Interviewer: The target is the transcription antitermination protein NusB, from Pseudomonadota: MITPIRGRVRARRCAVQALYQWQLAGHDPRDIIKEFVAERELVNVDMDYFSTLTREIPAHVHELQSDLQDALDRPFQELDPIERGILLIGAYELRYSPEIPWRVVINEAIELTKMFGAEQAHKYVNGVLDKVVGTSRSAEMRALSRG

The starting binder is a nanobody: QVQLVESGGGLVQAGGSLRLSCAASGNTRGYHIVGWYRQTPGSQRELVATIDRFLGPLAGNTNYVDSVKGRFTISGDNAKNTVYLQMSSLKPEDTAVYYCNLRRPAVGGGPGYSYWGQGTQVTVSS

Computed backbone of the complex, before any changes:
Amino acid sequence: MITPIRGRVRARRCAVQALYQWQLAGHDPRDIIKEFVAERELVNVDMDYFSTLTREIPAHVHELQSDLQDALDRPFQELDPIERGILLIGAYELRYSPEIPWRVVINEAIELTKMFGAEQAHKYVNGVLDKVVGTSRSAEMRALSRG
Amino acid sequence: QVQLVESGGGLVQAGGSLRLSCAASGNTRGYHIVGWYRQTPGSQRELVATIDRFLGPLAGNTNYVDSVKGRFTISGDNAKNTVYLQMSSLKPEDTAVYYCNLRRPAVGGGPGYSYWGQGTQVTVSS
Repeated sequence: MITPIRGRVRARRCAVQALYQWQLAGHDPRDIIKEFVAERELVNVDMDYFSTLTREIPAHVHELQSDLQDALDRPFQELDPIERGILLIGAYELRYSPEIPWRVVINEAIELTKMFGAEQAHKYVNGVLDKVVGTSRSAEMRALSRG
Repeated sequence: QVQLVESGGGLVQAGGSLRLSCAASGNTRGYHIVGWYRQTPGSQRELVATIDRFLGPLAGNTNYVDSVKGRFTISGDNAKNTVYLQMSSLKPEDTAVYYCNLRRPAVGGGPGYSYWGQGTQVTVSS
């Protein structure tokens, strides 16, 4: 049996590709999920988490974009779609998954970026999400600074 | 690193068919656009067809240059890490060296990183 942590890591990988398709084609997330199940190898994937990310991130995209915008050095629409999707996953987890420590959210986003993004893009993703943590997880950040 | 090996080229009569294969080895996860290009002596390589491995067929994951639409089909087998170009109704003007290209975008919108295969000759006799 795969651990819940490993199943979620694989779910995030699938979500990067699903969000890429959503951004480029604008398909209904439920149809994208159906296509992934029918056409892709989903070995040991936390399917509930994959579905959650793929449905909820588009439903909250304006809110997540707002969370990210002040940390960006360019308009949200000018970001590469792969890095944009990874940043949306990170922003979503920072806002809606308080049970995941902020350092884990950032580490997972960096790993996704190394896997799917352009050379050196993980440095940009790290910088952006580090700034977002300062507003979304400020209580958690202050506790570490005083510890 | 990534290595690309093309195969399936050869000599064929006009109206005939060939299937080209591009087998990739190494870590290809960040390289999502696969293209077939062709080149004749004295000319620049021209795009023939692309497939985006991150898109499903519902998203329109393939593109073709107008001169090959309806005659060539690009497809993939992700389990084998292989991309195919099925060529039908071949014409003498399709004669060229065919190259496989695997591309990864660069931060900041540049051309990105890519790997090229060694090429496979396709010769269409009249």

Where does it sit?

Designer: On helices bearing NusB's Tyr20, Gln21, Ile82 and Phe116, and loops around its Asp80 and Ala118. Numbering runs sequentially along each chain, not by an antibody scheme. Every structure and outcome here is computed, and none is measured.

Interviewer: The first trial makes H32N, F54I and R104W. His32 touches target Tyr20, Phe54 lies against Gln17, Tyr20, Ile82 and Phe116, and Arg104 hydrogen-bonds to Gly117's backbone. Is the variant predicted to be a poorer binder?

Designer: Yes, poorer, with no reliable pose. Three contact residues change together, so none can take the blame alone.

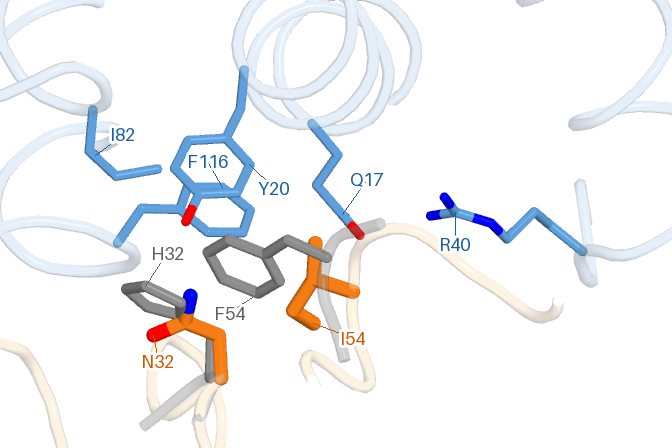
F54I and H32N near target Tyr20 and Phe116, with old side chains gray, new ones orange and target residues blue. In every panel, a dashed line is a polar contact in that particular model; the discussion ignores those that don't recur across predictions.

Interviewer: Back on the starting design come G30L, D52E and Y113L. Gly30 and Asp52 hydrogen-bond to target Met115 and Tyr20 respectively, and Tyr113 touches Glu119. Do these reduce predicted binding?

Designer: Yes, they reduce it, and the placement becomes uncertain. Longer side chains may disturb those hydrogen bonds.

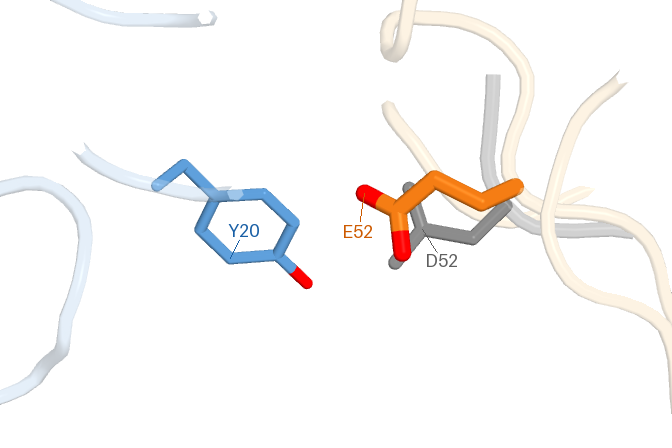
D52E beside target Tyr20.

Interviewer: Gly56's backbone bonds to target Gln21, Pro57 grazes Glu35, and Arg104 meets Gly117 and Ala118. Would G56H, P57Y and R104S hurt how the binder sticks?

Designer: Yes, they're predicted to hurt. No trustworthy pose emerges to show why.

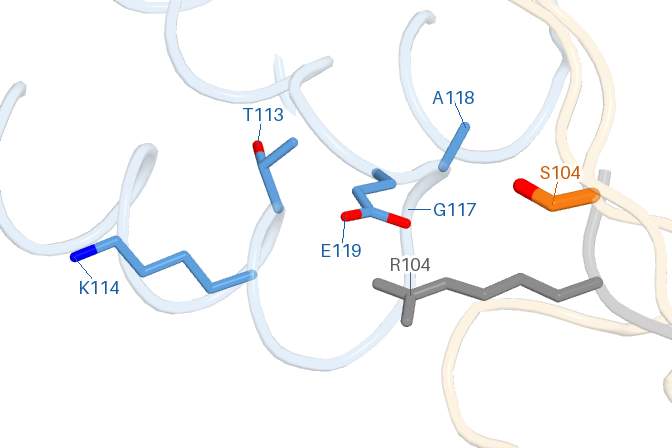
R104S near target Gly117 and Ala118.

Interviewer: Phe54 and Leu55 both rest against target Tyr20. Is the F54Y, L55I variant a poorer binder than the running best?

Designer: Yes, it's modelled as poorer, without a settled pose. Even an added hydroxyl or a shifted branch may fit this patch badly.

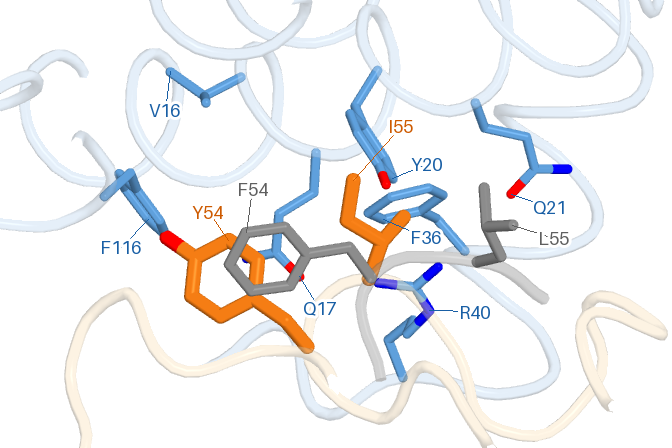
F54Y and L55I near target Tyr20 and Gln21.

Interviewer: Asp52 bonds to target Tyr20, Val107 touches Ala121, and Gly108 skims Arg74. Do D52G, V107T and G108S reduce binding?

Designer: Yes, predicted binding falls, so the starting design stays. The pose is unclear, though glycine plainly lacks aspartate's hydrogen-bonding side chain.

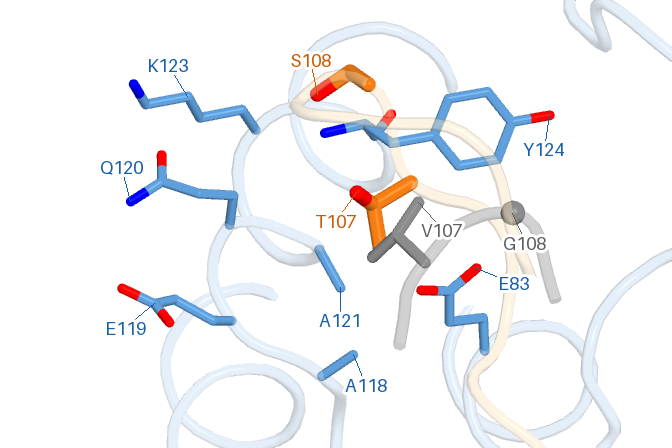
V107T and G108S near target Ala121 and Tyr124.

Interviewer: Leu58's backbone bonds to target His27 and Glu35, while Pro105 only brushes Asp80 and Ala118. Would L58M and P105K hurt?

Designer: No, they're predicted to help, and both enter the running best. The pose shifts and Met58 makes little contact, but Lys105 touches target Pro81 and bonds through its backbone to Asp80. Proline has no backbone NH to donate, so replacing it may be what helps, though neither change is isolated.

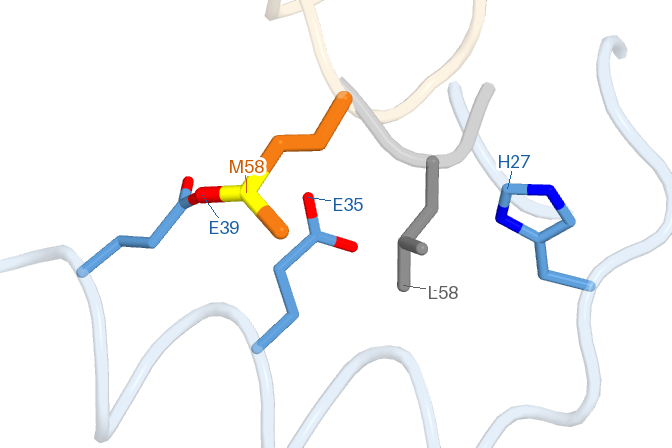
L58M near target His27, Glu35 and Glu39.

Interviewer: Arg29 now bonds to the backbones of target Lys114 and Gly117, Asp52 holds Tyr20, and Met58 grazes Glu35. Is the R29N, D52N, M58F variant a poorer binder?

Designer: Yes, far poorer by prediction, with no dependable placement. Asparagine may be too short to replace Arg29, but the other changes could contribute.

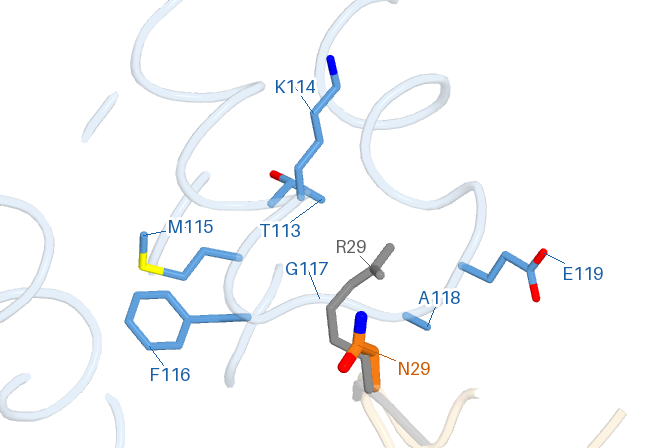
R29N near target Lys114 and Gly117.

Interviewer: Arg29 also lies along target Lys114 to Phe116, and Phe54 contacts Val16, Gln17, Tyr20, Ile82 and Phe116. Do R29K and F54L reduce binding?

Designer: No, predicted binding holds, though neither change is kept. Lys29 makes only glancing contact, while Leu54 retains target Tyr20 and Phe116. Preserving charge at one position and hydrophobicity at the other may suffice.

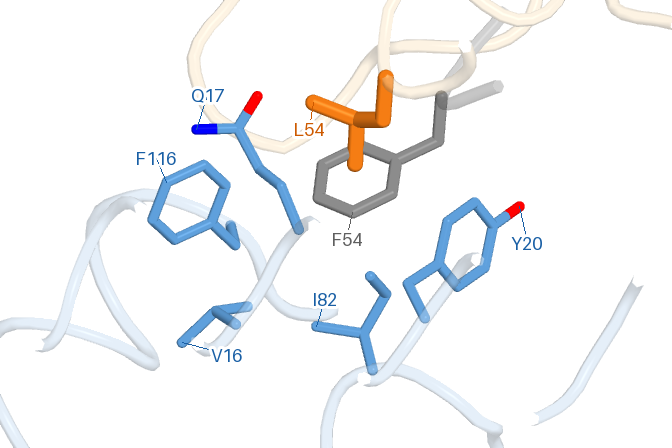
F54L near target Tyr20 and Phe116.

Interviewer: Ala59 touches target Gln21, and Arg104 forms salt bridges with Asp80 and Glu83. Would A59T and R104K hurt?

Designer: Yes, they're expected to hurt. In a shifted pose, Thr59 keeps target Gln21, but Lys104 settles against Gly117 and Ala118 without the salt bridges. Arginine's broad guanidinium group may span two carboxylates better than lysine's single amine.

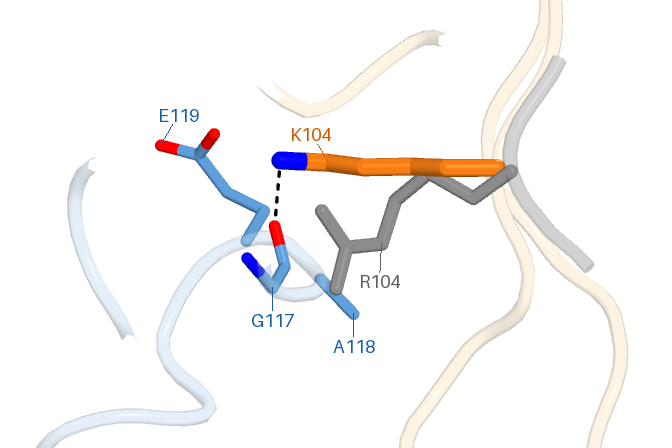
R104K near target Gly117 and Ala118.

Interviewer: Ile33 has no stable target contact, and Ala106 rests on target Leu79. Is the I33Y, A106N variant a poorer binder?

Designer: Yes, it's predicted to be poorer. Neither new residue holds a contact, and binder Arg29 and Arg104 lose some of theirs. Polar asparagine may suit the leucine badly, or tyrosine may disturb the loops indirectly.

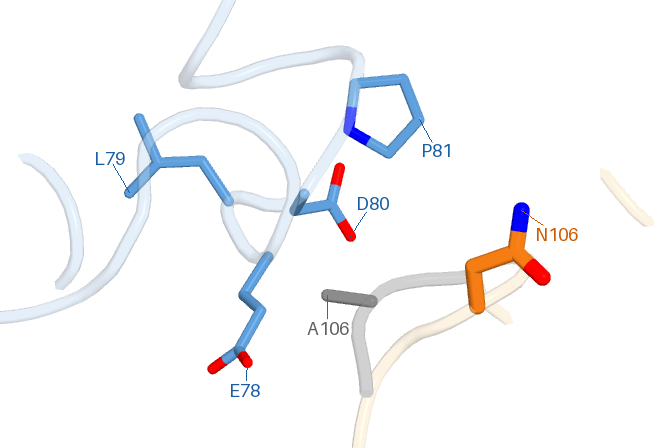
A106N near target Leu79.

Interviewer: Asp52 and Phe54 meet target Tyr20, while Lys105 engages Asp80 and Pro81. Do D52N, F54L and K105I reduce binding?

Designer: Yes, computed binding drops. Asn52 keeps the hydrogen bond and Leu54 keeps some packing, while Ile105 hardly reaches target Asp80. That loss isn't a full explanation, since Lys105's contacts also vanish in the R29K, F54L variant at no apparent cost.

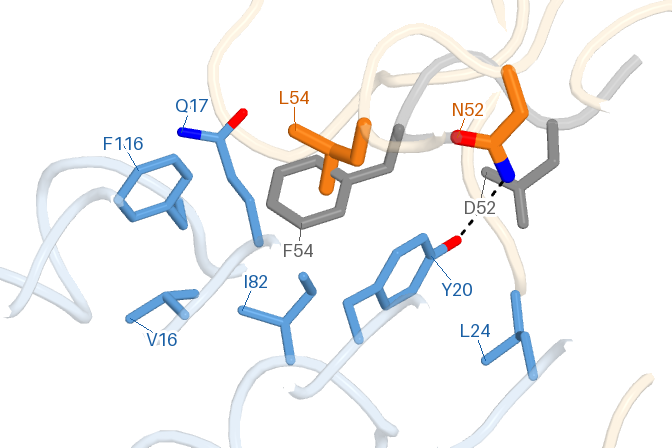
F54L and D52N near target Tyr20 and Ile82.

Interviewer: Arg104 pairs with target Asp80 and Glu83, and Ala106 touches Leu79. Would R104S and A106I hurt?

Designer: Yes, they're predicted to hurt badly, leaving no convincing pose. Serine cannot form those salt bridges, which is a likely contributor.

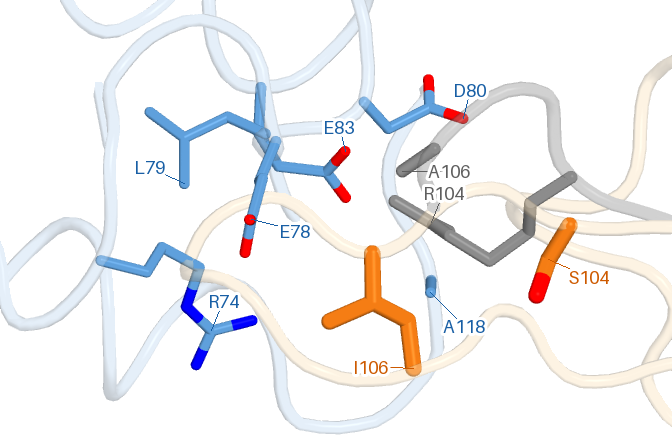
R104S and A106I near target Leu79, Asp80 and Glu83.

Interviewer: D52F and F54S replace the hydrogen-bond partner of target Tyr20 and the ring against Ile82 and Phe116. Is this a poorer binder?

Designer: Yes, much poorer in the prediction, and its position is unresolved. Exchanging the polar and aromatic roles probably mismatches both spots.

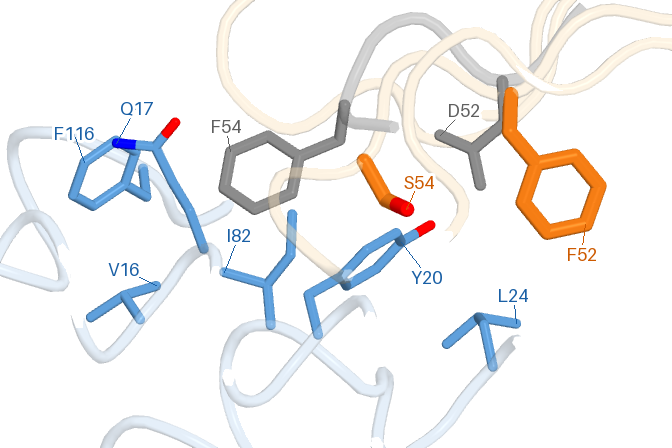
F54S and D52F near target Tyr20, Ile82 and Phe116.

Interviewer: Phe54 occupies that same hydrophobic patch, and Leu55 touches target Tyr20 and Gln21. Do F54E and L55V reduce binding?

Designer: Yes, predicted binding falls sharply, with no clear pose. Burying a carboxylate there would probably be costly, and valine offers less reach than leucine.

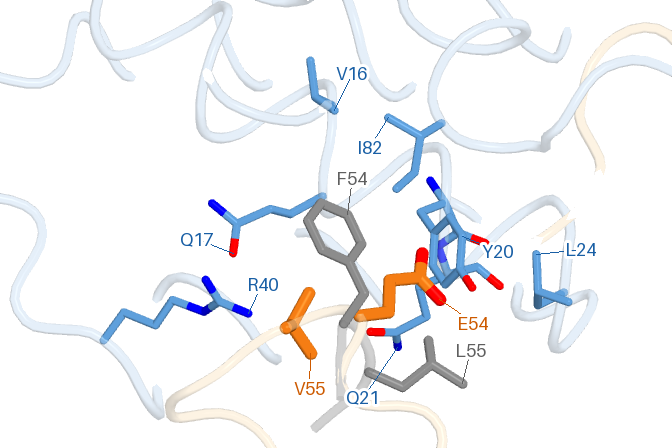
F54E and L55V near target Tyr20, Gln21 and Ile82.

Interviewer: Leu55 meets target Tyr20 and Gln21, while Gly56 and Gly110 have no lasting contacts. Would L55F, G56F and G110S hurt?

Designer: No, they're predicted to help greatly, and all three join the running best. Phe55 extends across target Leu24 and Ala25, and Phe56 lies against Glu39, its backbone bonding to Gln21. Binder Lys105 gains a bond to target Gln77's backbone, although it sits near the like-charged Arg84. Ser110 has no stable contact, so the rings' wider coverage is the likelier cause.

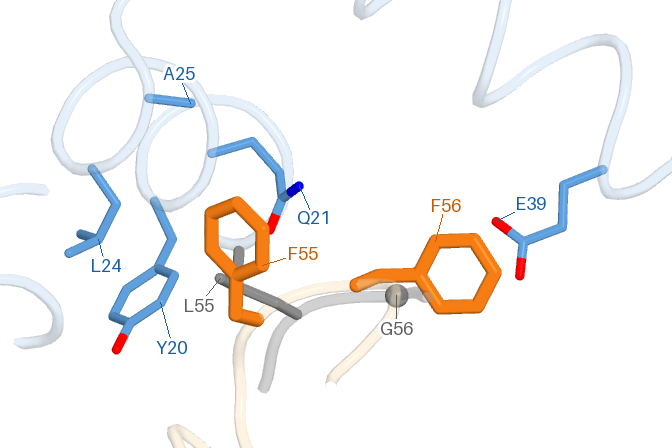
L55F and G56F near target Gln21, Leu24, Ala25 and Glu39.

Interviewer: Arg29 still bonds to target Lys114 and Gly117, and Arg104 to Asp80 and Glu83. Is the R29Q, R104Y variant poorer than this running best?

Designer: Yes, it's modelled as a far poorer binder, with no credible pose. Removing both charges may release two anchors at once.

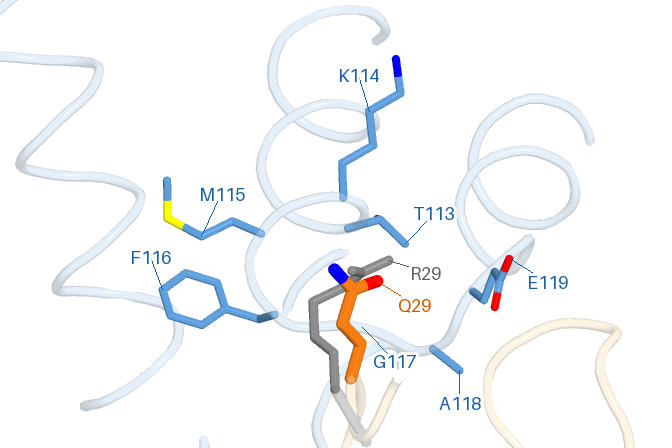
R29Q near target Lys114 and Gly117.

Interviewer: Phe54 and Phe55 both cover target Tyr20, and Gly109 brushes Asp73 and Arg74. Do F54M, F55M and G109T reduce binding?

Designer: Yes, the predicted loss is large. Thr109 holds no contact and binder Arg29 and His32 each lose a hydrogen bond, yet the methionines keep most of the rings' partners. Contacts explain this only partly; flexible chains may fill the surface less well than rigid rings.

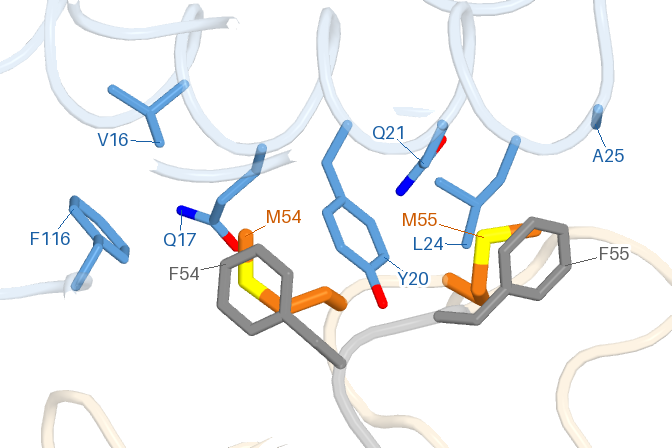
F54M and F55M near target Tyr20, Leu24 and Phe116.

Interviewer: Which design is best overall?

Designer: The one carrying L55F, G56F, L58M, P105K and G110S. It is predicted to bind far better than the start, with moderate confidence in its interface: QVQLVESGGGLVQAGGSLRLSCAASGNTRGYHIVGWYRQTPGSQRELVATIDRFFFPMAGNTNYVDSVKGRFTISGDNAKNTVYLQMSSLKPEDTAVYYCNLRRKAVGGSPGYSYWGQGTQVTVSS

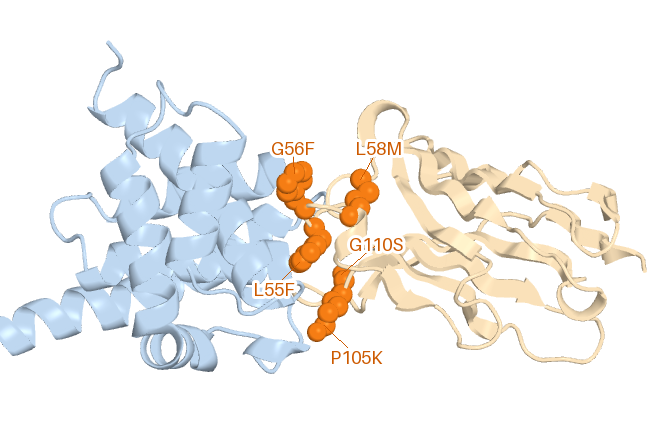
The final complex, with the target pale blue, the binder pale orange and side chains that differ from the start as orange spheres.

Interviewer: What does this target want from a binder?

Designer: The predictions favor hydrophobic coverage from CDR2, with phenylalanines at binder positions 54, 55 and 56 spanning target Phe116, Tyr20, Leu24 and Glu39. Leucine at 54 is tolerated in one combination. Binder His32 and Asp52 add hydrogen bonds to target Tyr20.

They also favor a long, positive side chain at binder position 29, arginine at 104 for target Asp80 and Glu83, and lysine over proline at 105, with its backbone bonded to Asp80.

They disfavor variants with small polar or charged residues at 54, methionines at both 54 and 55, neutral residues at 29, or replacements for Asp52 or Arg104. Because every trial combines changes, each preference for a single position remains an inference.